A single arginine stands out among the mostly uncharged loop residues that form this site on acyl-[acyl-carrier-protein]--UDP-N-acetylglucosamine O-acyltransferase from a Pseudomonadota bacterium. All structures and effects on binding described here are computed predictions, not laboratory measurements.

The target sequence is: MGNDNWIMAYVHIAHDCQVGNNTIFANNTTLGGHVEVGDNVIFGGFSGAHQFCKIGAHSFLGMYSGVARDLPPYVIVMGQPAEPRGINPLGFKKKRFLKGSNKEH

The starting binder, an antibody Fv, is: VH: EVQLVESGGGLIQPGGSLRLSCSASEFTFSDYFMTWVRQAPGKGLEWVSIIVGDGTTIYADSVKGRFSISRDDSRNTLYLQMNSLRAEDTAVYYCARLGYEFPDPGISFYLDIWGQGTMVTVSS VL: QSALTQPPSASGSPGQSVTISCTGTRSNIGALIGASWYQQHPGKAPKLIISENSKRPSGVPARFSGSKSGNRASLTVSGLQTEDEADYYCSSLDVNTFRTVFGTGTKVTVL

In silico complex, binder last:
């Protein structure tokens, strides 16, 4: 578990998970085992990730979103099963953070 | 220039229906989440609905079950179907484009482009 | 329930500074969801003046500045001018529900 994480009520983080820095787990968020969570990820209420998923940095999981696959960084996912929405499949093109610096742009 | 133009407002009796349209120009409409915001006379801003991506919709409790947001990306147009209208639905209705950024730390959402609004009056 | 709290009014003389507070909860501003600020003149649409807590869009004068600490965001209008007389709204998003929330609004009067 990294630094500056905010874990709200009834959050379950299963065994062998790796959680980065500056993450937020809203109420009733659930991770399966061996989940990797990047920095700055936000889990909305009742969201979760299936075991062995890798959640890219800066991703936002909307309320009730359950992911069963790896997420790239800088996506917003919604629904059951959770799907990238809007410009999130294009987020890499609009964000310069992916070029090795979180301090730029 | 990037623009949003609402239309379809007017005077309607309680229980009636009205469909608002919002035409977008000068940006790639399909790339953006779209929002309806309303403002009753003399009151503050009230979020109404958002359409996220190709069909995920979220509504304020005050309109859920009566209003339906939709979009037609081939026409660059956002819609709000309003059914079972009530006097408290009287307001100026704005469409707005939702942008977002990923500051470090956190995430930020903002409405960067607004239309000029269309007035809906629900009165006997 | 979830409206962000703003003072109903604020005032200053030309050239002075006015600061408007916007208090949210742990599920919106407190959840590292950036605040945005909108200016609205009478009869006009709102206009974005601050995003990402403190960023000004192109064309917004430098006298508008914003900040955030904890559950509170602040908008400061320095060098107050008569055209700054307007209503100001903050906004954020609830992390649990993905619903946009607006502040209650602040009328700024230039004396």
């Amino acid at each position: 578990m990294g630094n500056d994480n905010w874990i709200m009520a009834y959050v379950h983080i299963a065994h062998d998970c790796q959680v980065g820095n500056n993450t937020i787990f809203a109420n009733n968020t659930t991770l399966g085992g061996h989940v990797e969570v990047g920095d700055n990820v936000i889990f909305g209420g009742f969201s979760g990730a299936h075991q062995f998923c890798k959640i890219g940095a800066h991703s936002f999981l909307g309320m009730y979103s359950g992911v069963a696959r790896d997420l790239p960084p800088y996506v917003i996912v919604m629904g059951q099963p959770a799907e990238p929405r809007g410009i999130n499949p294009l987020g890499f093109k609009k964000k310069r953070f992916l070029k090795g610096s979180n301090k730029e742009h | 220039e990037v623009q949003l133009v609402e239309s379809g407002g007017g005077l309607i009796q309680p229980g009636g229906s009205l469909r608002l349209s919002c035409s977008a120009s000068e940006f790639t409409f399909s790339d953006y989440f779209m929002t309806w915001v309303r403002q009753a006379p003399g009151k503050g801003l009230e979020w109404v609905s958002i359409i996220v991506g190709d069909g995920t919709t979220i509504y304020a409790d005050s309109v859920k079950g009566r209003f339906s947001i939709s979009r037609d990306d081939s026409r660059n147009t956002l819609y709000l179907q309003m059914n079972s209208l009530r006097a408290e639905d009287t307001a100026v209705y704005y469409c707005a484009r939702l942008g977002y950024e990923f500051p470090d730390p956190g995430i930020s959402f903002y409405l960067d482009i607004w239309g000029q609004g269309t007035m809906v009056t629900v009165s006997s | 329930q979830s409206a962000l709290t703003q003072p109903p009014s604020a005032s200053g003389s030309p050239g002075q500074s006015v600061t408007i507070s916007c208090t949210g909860t742990r599920s919106n501003i407190g959840a590292l969801i950036g605040a945005s600020w909108y200016q609205q003149h009478p009869g006009k649409a709102p206009k974005l003046i601050i995003s990402e807590n403190s960023k000004r869009p192109s064309g917004v004068p430098a006298r508008f500045s914003g900040s955030k600490s904890g559950n509170r965001a602040s908008l400061t209008v320095s060098g107050l001018q008569t055209e700054d007389e307007a209503d100001y709204y903050c906004s954020s998003l609830d992390v649990n529900t993905f619903r946009t929330v607006f502040g209650t609004g602040t009328k700024v009067t230039v004396l």

Binder residues are marked HC (heavy chain) or LC (light chain), and unmarked residues belong to the target. Numbering is sequential along each chain. Each mutant is built from and compared with the reference, the best design up to that point.

The model indicates that HC phenylalanine 102 to asparagine, LC leucine 32 to glutamine and LC threonine 97 to glutamate together weaken the interface. All three make the loops more polar, but neither this mutant nor the starting design is placed reliably on the target, so contacts offer no explanation.

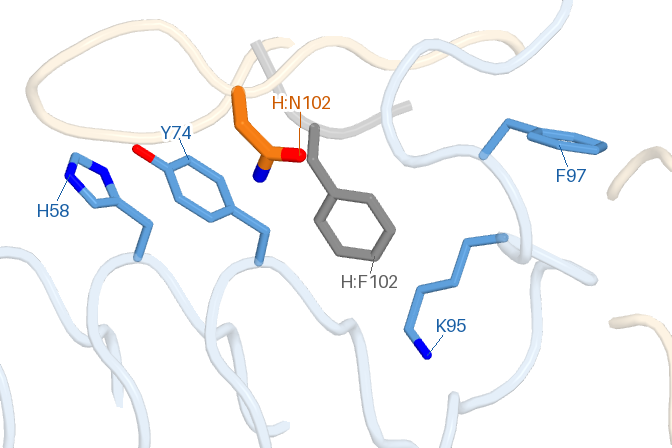
HC phenylalanine 102 to asparagine near His58 and Tyr74, with the old side chain gray, the new one orange and target residues blue. These views use one predicted model apiece and draw its polar contacts as dashes; only those that persist from model to model count as bonds in the text.

With HC phenylalanine 102 to tyrosine, LC valine 95 to isoleucine and LC asparagine 96 to alanine, predicted binding trails that of the reference. The placement is again too uncertain to interpret, and the starting design stands.

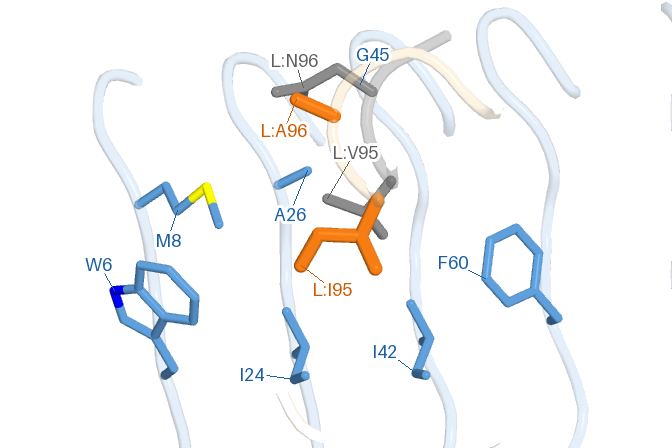
LC valine 95 to isoleucine and LC asparagine 96 to alanine, near Ile42, Gly45 and Phe60.

With HC threonine 56 to isoleucine, LC asparagine 28 to aspartate and LC asparagine 96 to glutamine, modelled binding improves. A well-defined complex emerges and becomes the reference. HC Ile56 rests against Met78 and Arg85, whose long side chains offer nonpolar surface. LC Gln96 lies against Asn27 and Gly45, hydrogen bonding to the Asn27 backbone and, through its own main chain, to that of Gly45. LC Asp28 makes no lasting contact, so the other two mutations are the likelier contributors.

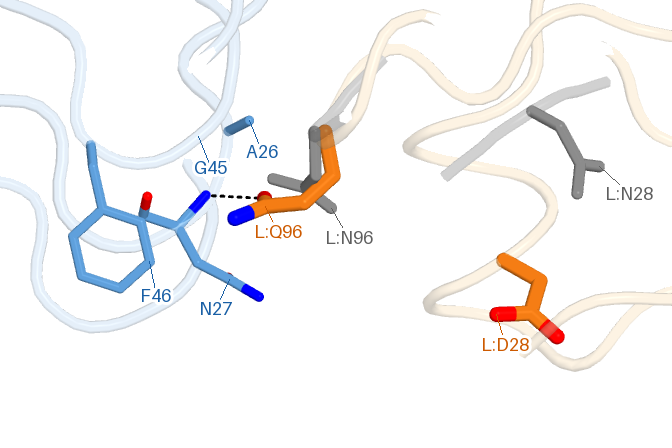
LC asparagine 96 to glutamine and LC asparagine 28 to aspartate, with Ala26, Asn27 and Gly45.

Combining LC isoleucine 29 to arginine, LC glutamate 52 to tryptophan and LC arginine 99 to glutamate seems to help predicted binding, and all three are kept. None of the old residues holds the target, and of the new ones only LC Arg29 grazes Met8 and Asn27. The benefit may be indirect: the antibody shifts, HC Asp54 forms a salt bridge with Arg85, and HC Gly106 and HC Ile107 engage His58, while LC Val95 leaves Phe60.

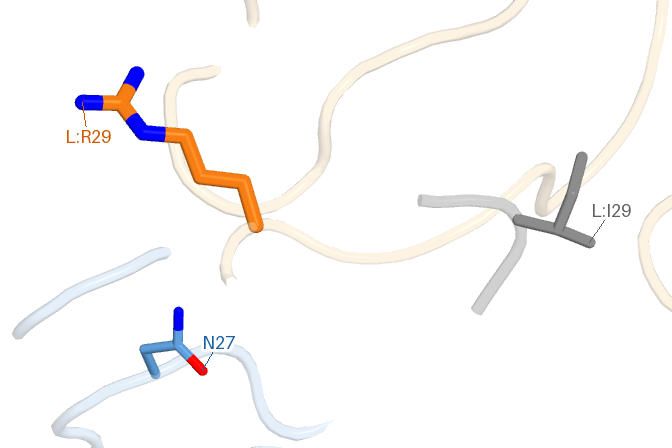
LC isoleucine 29 to arginine beside Asn27, with the old binder superimposed on the new pose.

According to the model, HC phenylalanine 33 to methionine, HC phenylalanine 102 to valine and LC leucine 93 to glutamate greatly weaken the interface. No reliable complex remains. In the reference, HC Phe33 covers Ile76, Arg85 and Gly86, HC Phe102 meets His58 and Tyr74, and LC Leu93 touches Phe60. Removing both rings while putting a charge beside Phe60 plausibly undermines this packing.

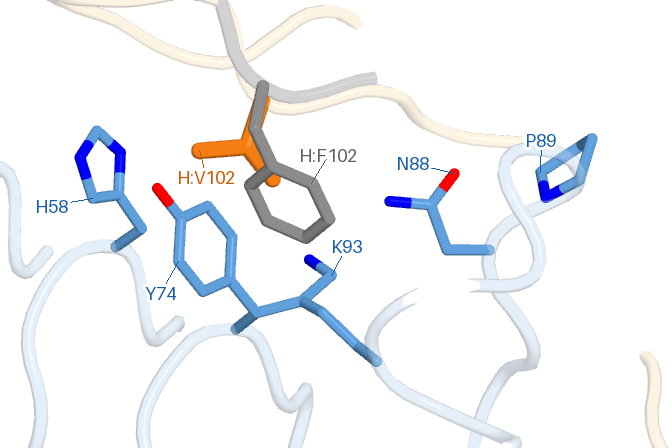
HC phenylalanine 102 to valine, near His58 and Tyr74.

Computed binding by the mutant carrying HC phenylalanine 33 to leucine and LC valine 95 to isoleucine falls behind the reference. LC Ile95 extends its reach from Ile42 to Met8, Ile24, Ala26 and Phe60, but HC Leu33 loses Ile76 and Arg85 and only brushes Gly86. The antibody moves, giving up the HC Asp54 salt bridge and the hold of HC Gly106 and HC Ile107 on His58. Added contact in one place apparently need not repay losses elsewhere.

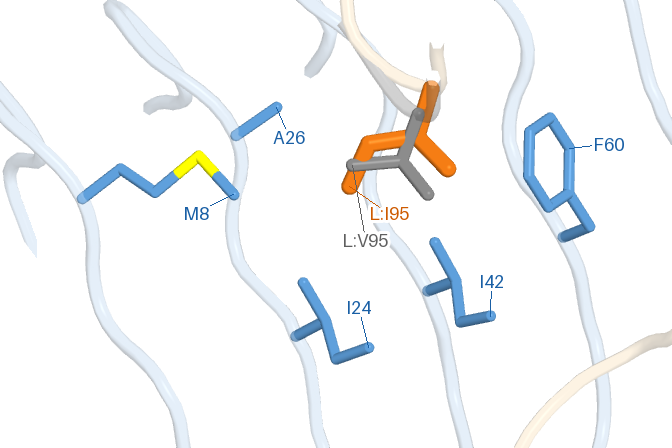
LC valine 95 to isoleucine, among Met8, Ile24, Ala26, Ile42 and Phe60.

With HC valine 52 to alanine and LC glutamine 96 to asparagine, predicted binding worsens sharply. Both mutations shorten interface side chains, the first against Met78 and Arg85, the second against Ala26, Asn27 and Gly45. Lost reach is a reasonable explanation, although the mutant cannot be positioned with confidence.

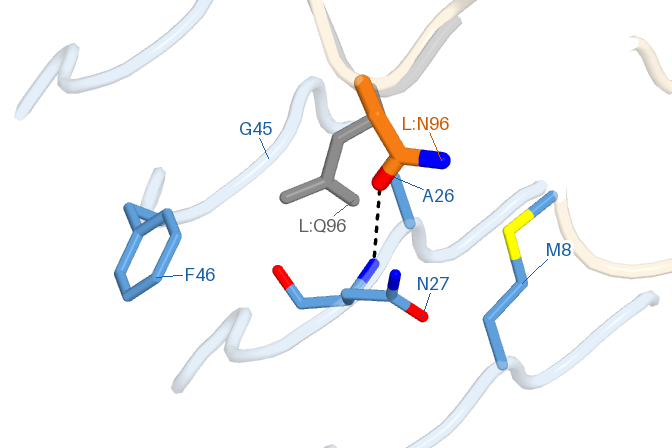
LC glutamine 96 to asparagine, near Ala26, Asn27 and Gly45.

HC glycine 55 to arginine appears to help binding in the model and is carried forward. The antibody shifts, but neither residue touches the target consistently, so the contacts leave this gain unexplained.

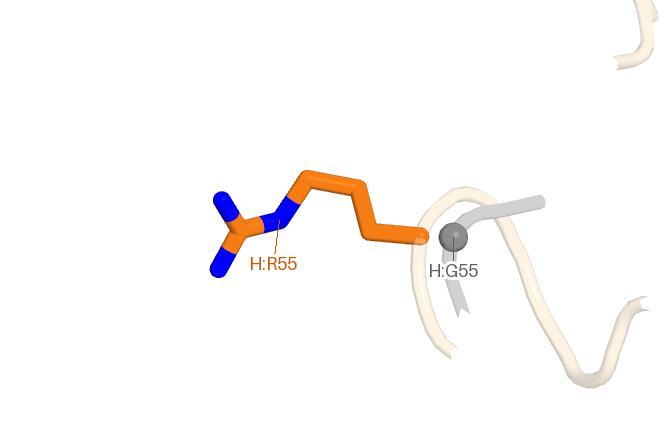
HC glycine 55 to arginine, with no target residue close enough to draw.

The model finds that HC glycine 53 to aspartate with HC tyrosine 110 to phenylalanine strengthens the interface, giving a new reference. Neither original residue has a stable partner on the target. HC Asp53 now lies against Arg85 and pairs with its positive charge, while HC Phe110 merely skims Lys103. As the complex adjusts, HC Arg55 forms a salt bridge with Glu83, HC Tyr32 meets Ile87 and LC Ile33 meets Trp6. Charge complementarity is an attractive explanation, though neither mutation is tested alone.

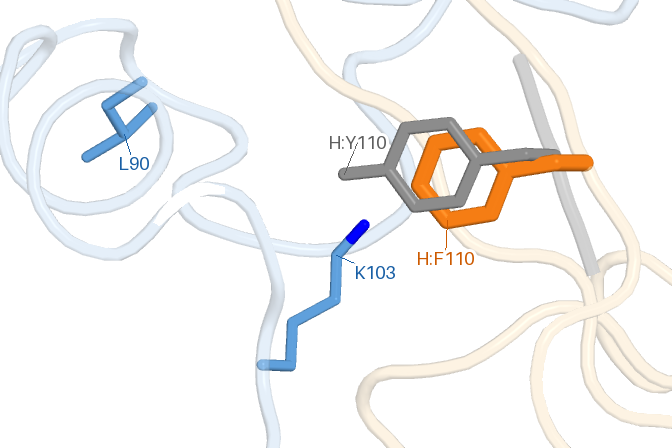
HC tyrosine 110 to phenylalanine, near Leu90 and Lys103.

After HC isoleucine 56 to threonine and LC glutamine 96 to asparagine, expected binding falls far below that of the reference. HC Thr56 exchanges packing against Met78 and Arg85 for a hydrogen bond to Arg85. LC Asn96 keeps the backbone hydrogen bonds and adds a bond to Asn27, but no longer packs against Ala26 and Gly45. The antibody also shifts, separating HC Arg55 from Glu83. The new hydrogen bonds seem a poor substitute for close fit.

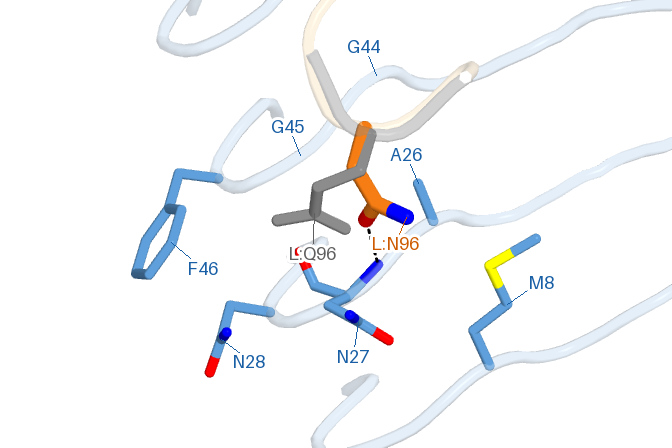
LC glutamine 96 to asparagine, among Ala26, Asn27, Gly44 and Gly45.

With HC aspartate 31 to asparagine, HC phenylalanine 109 to tyrosine and LC arginine 29 to serine, modelled binding worsens greatly. HC Asn31 touches Ile87 without the former main-chain hydrogen bond, and LC Ser29 loses a marginal contact with Asn27. HC Tyr109 abandons Phe60 and Ile76, perhaps because its hydroxyl is costly to bury there. Contacts with His58 and Trp6 also lapse as the antibody moves.

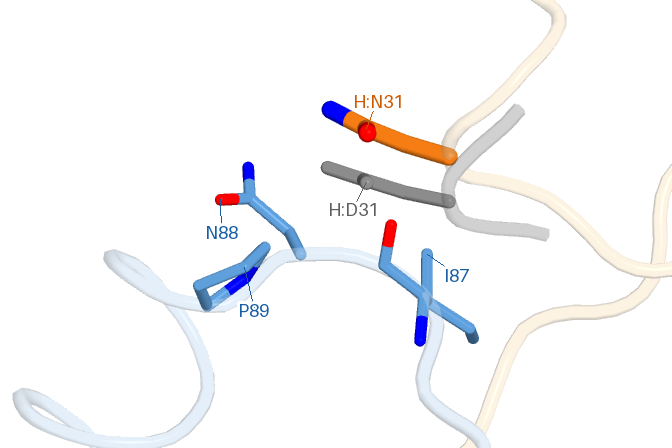
HC aspartate 31 to asparagine, beside Ile87, Asn88 and Pro89.

HC tyrosine 100 to lysine seems to hurt predicted binding. Lysine preserves the contacts with Ile76 and Ile87 and the hydrogen bond to the Ile87 backbone, and HC Asp31 even gains packing against Ile87. The contacts alone therefore miss the cause, but a flexible, charged chain may suit these isoleucines less well than a broad ring.

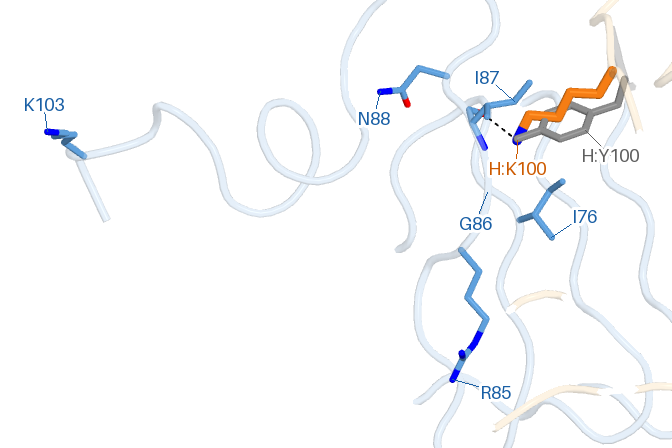
HC tyrosine 100 to lysine, near Ile76, Gly86 and Ile87.

In the model, HC aspartate 31 to serine, HC isoleucine 56 to valine and LC phenylalanine 98 to alanine severely weaken the interface. HC Val56 retains Met78 and Arg85, but HC Ser31 loses the main-chain bond to Ile87, and LC Ala98 touches Phe60 without reaching Met78. The third HC loop finds new contacts as the complex rearranges, while HC Tyr32 and LC Ile33 lose theirs with Ile87 and Trp6. The smaller side chains probably leave the interface underfilled.

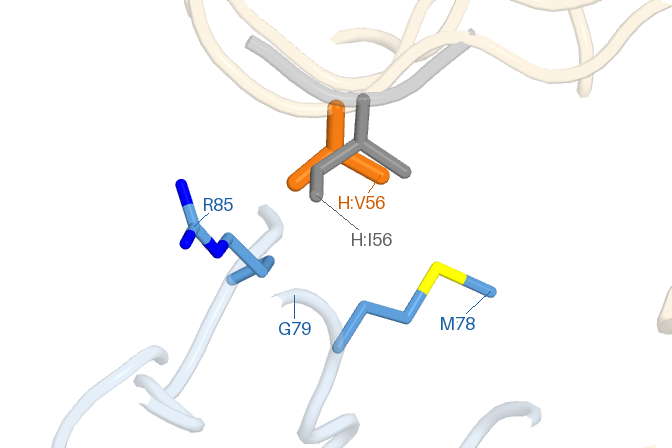
HC isoleucine 56 to valine, near Met78, Gly79 and Arg85.

Predicted binding by the mutant with HC leucine 98 to methionine and HC proline 105 to aspartate surpasses that of the reference, which it replaces. HC position 98 has no persistent target contact in either form. HC Asp105 trades proline's packing against Asn22 for a backbone hydrogen bond to it. Nearby, the backbone bond to Asn40 passes from HC Gly106 to HC Asp104, and HC Ile107 gains Ser59 and Phe60. Removing the constraint of proline may let the loop settle more closely.

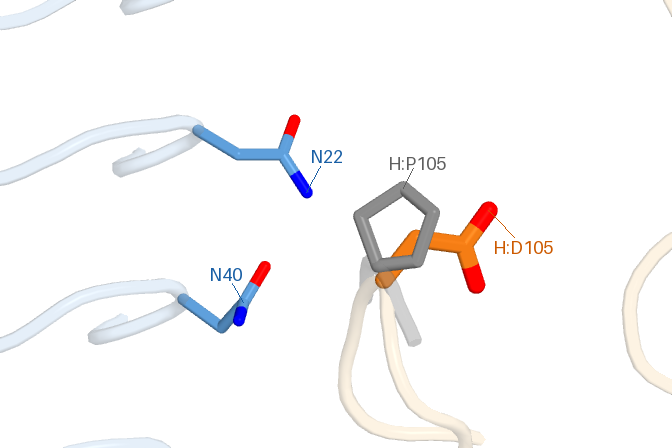
HC proline 105 to aspartate, beside Asn22 and Asn40.

With LC phenylalanine 98 to isoleucine, computed binding worsens. Isoleucine still reaches Phe60 and Met78, and LC Val95 gains Met8, but HC Ile107 slips from Ser59 and LC Gln96 from Ala26. This single mutation suggests that hydrophobicity is not enough, and that a flat ring better complements the target's phenylalanine and methionine.

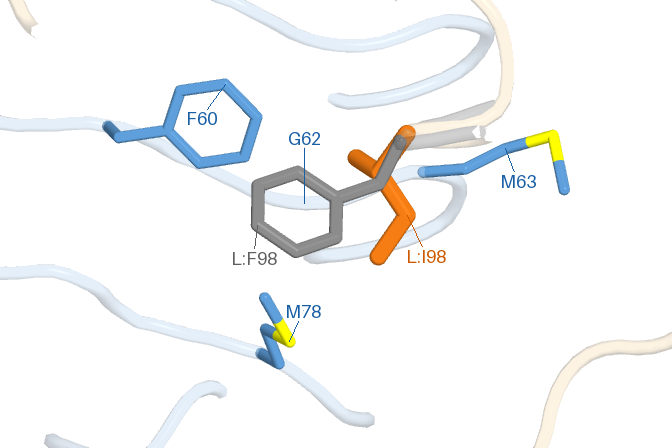
LC phenylalanine 98 to isoleucine, near Phe60, Met63 and Met78.

HC aspartate 104 to glutamate seems not to matter for predicted binding, and the reference is retained. Both residues make a backbone hydrogen bond to Asn40, which is presumably indifferent to a slightly longer acidic side chain.

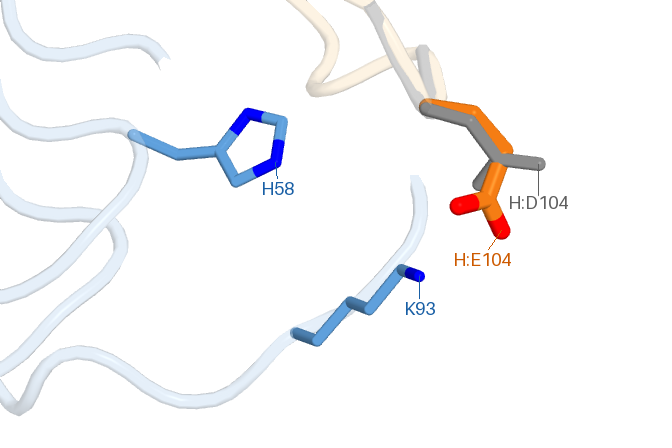
HC aspartate 104 to glutamate, with His58 and Lys93.

The model indicates that HC aspartate 104 to glutamine, LC glutamine 96 to histidine and LC phenylalanine 98 to valine greatly weaken the interface. The contacts do little to explain this: HC Gln104 keeps the bond to Asn40, LC His96 retains glutamine's interactions while adding Met8 and a bond to Asn27, and LC Val98 still touches Phe60 and Met78. Loss of the ring at LC position 98 may contribute, consistent with the isoleucine and alanine mutants.

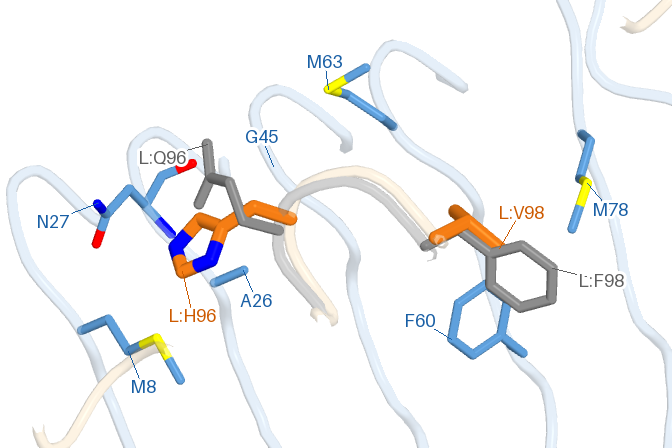
LC glutamine 96 to histidine and LC phenylalanine 98 to valine, with Asn27, Gly45, Phe60 and Met78.

The best design overall is the reference that acquires HC Met98 and HC Asp105. It also carries HC Asp53, HC Arg55, HC Ile56 and HC Phe110, together with LC Asp28, LC Arg29, LC Trp52, LC Gln96 and LC Glu99. Its interface is modelled with confidence, and its predicted binding is far better than that of the starting design.

Its sequence is: VH: EVQLVESGGGLIQPGGSLRLSCSASEFTFSDYFMTWVRQAPGKGLEWVSIIVDDRITIYADSVKGRFSISRDDSRNTLYLQMNSLRAEDTAVYYCARMGYEFPDDGISFFLDIWGQGTMVTVSS VL: QSALTQPPSASGSPGQSVTISCTGTRSDRGALIGASWYQQHPGKAPKLIISWNSKRPSGVPARFSGSKSGNRASLTVSGLQTEDEADYYCSSLDVQTFETVFGTGTKVTVL

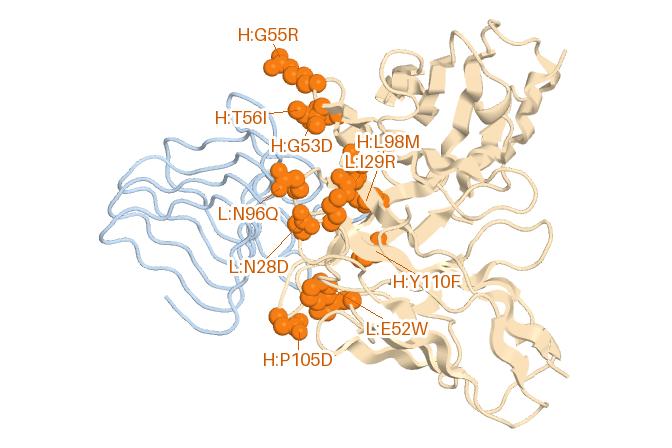
The whole final complex, with the target pale blue, the binder pale orange and side chains that differ from the start as orange spheres.

The predictions favor a binder that covers the target's nonpolar surface with large, well-fitting side chains. LC Phe98 lies against Phe60 and Met78, and HC Tyr100 against Ile76 and Ile87; single mutations support an aromatic ring at both positions. Combined mutations suggest, less directly, keeping HC Phe33, HC Phe102 and HC Phe109 around Ile76, and aliphatic bulk at HC Val52 and HC Ile56 beside Met78 and Arg85.

Around this core, the favored polar features are an aspartate at HC position 53 facing Arg85, a glutamine at LC position 96 spanning Ala26, Asn27 and Gly45, and a third HC loop able to form backbone hydrogen bonds with Asn22, Asn40 and His58. HC position 104 accepts either acidic residue. The predictions generally disfavor designs that shrink the core side chains, bring charge or hydroxyl groups against the hydrophobic surface around Phe60 and Ile76, or give up core packing for extra hydrogen bonds.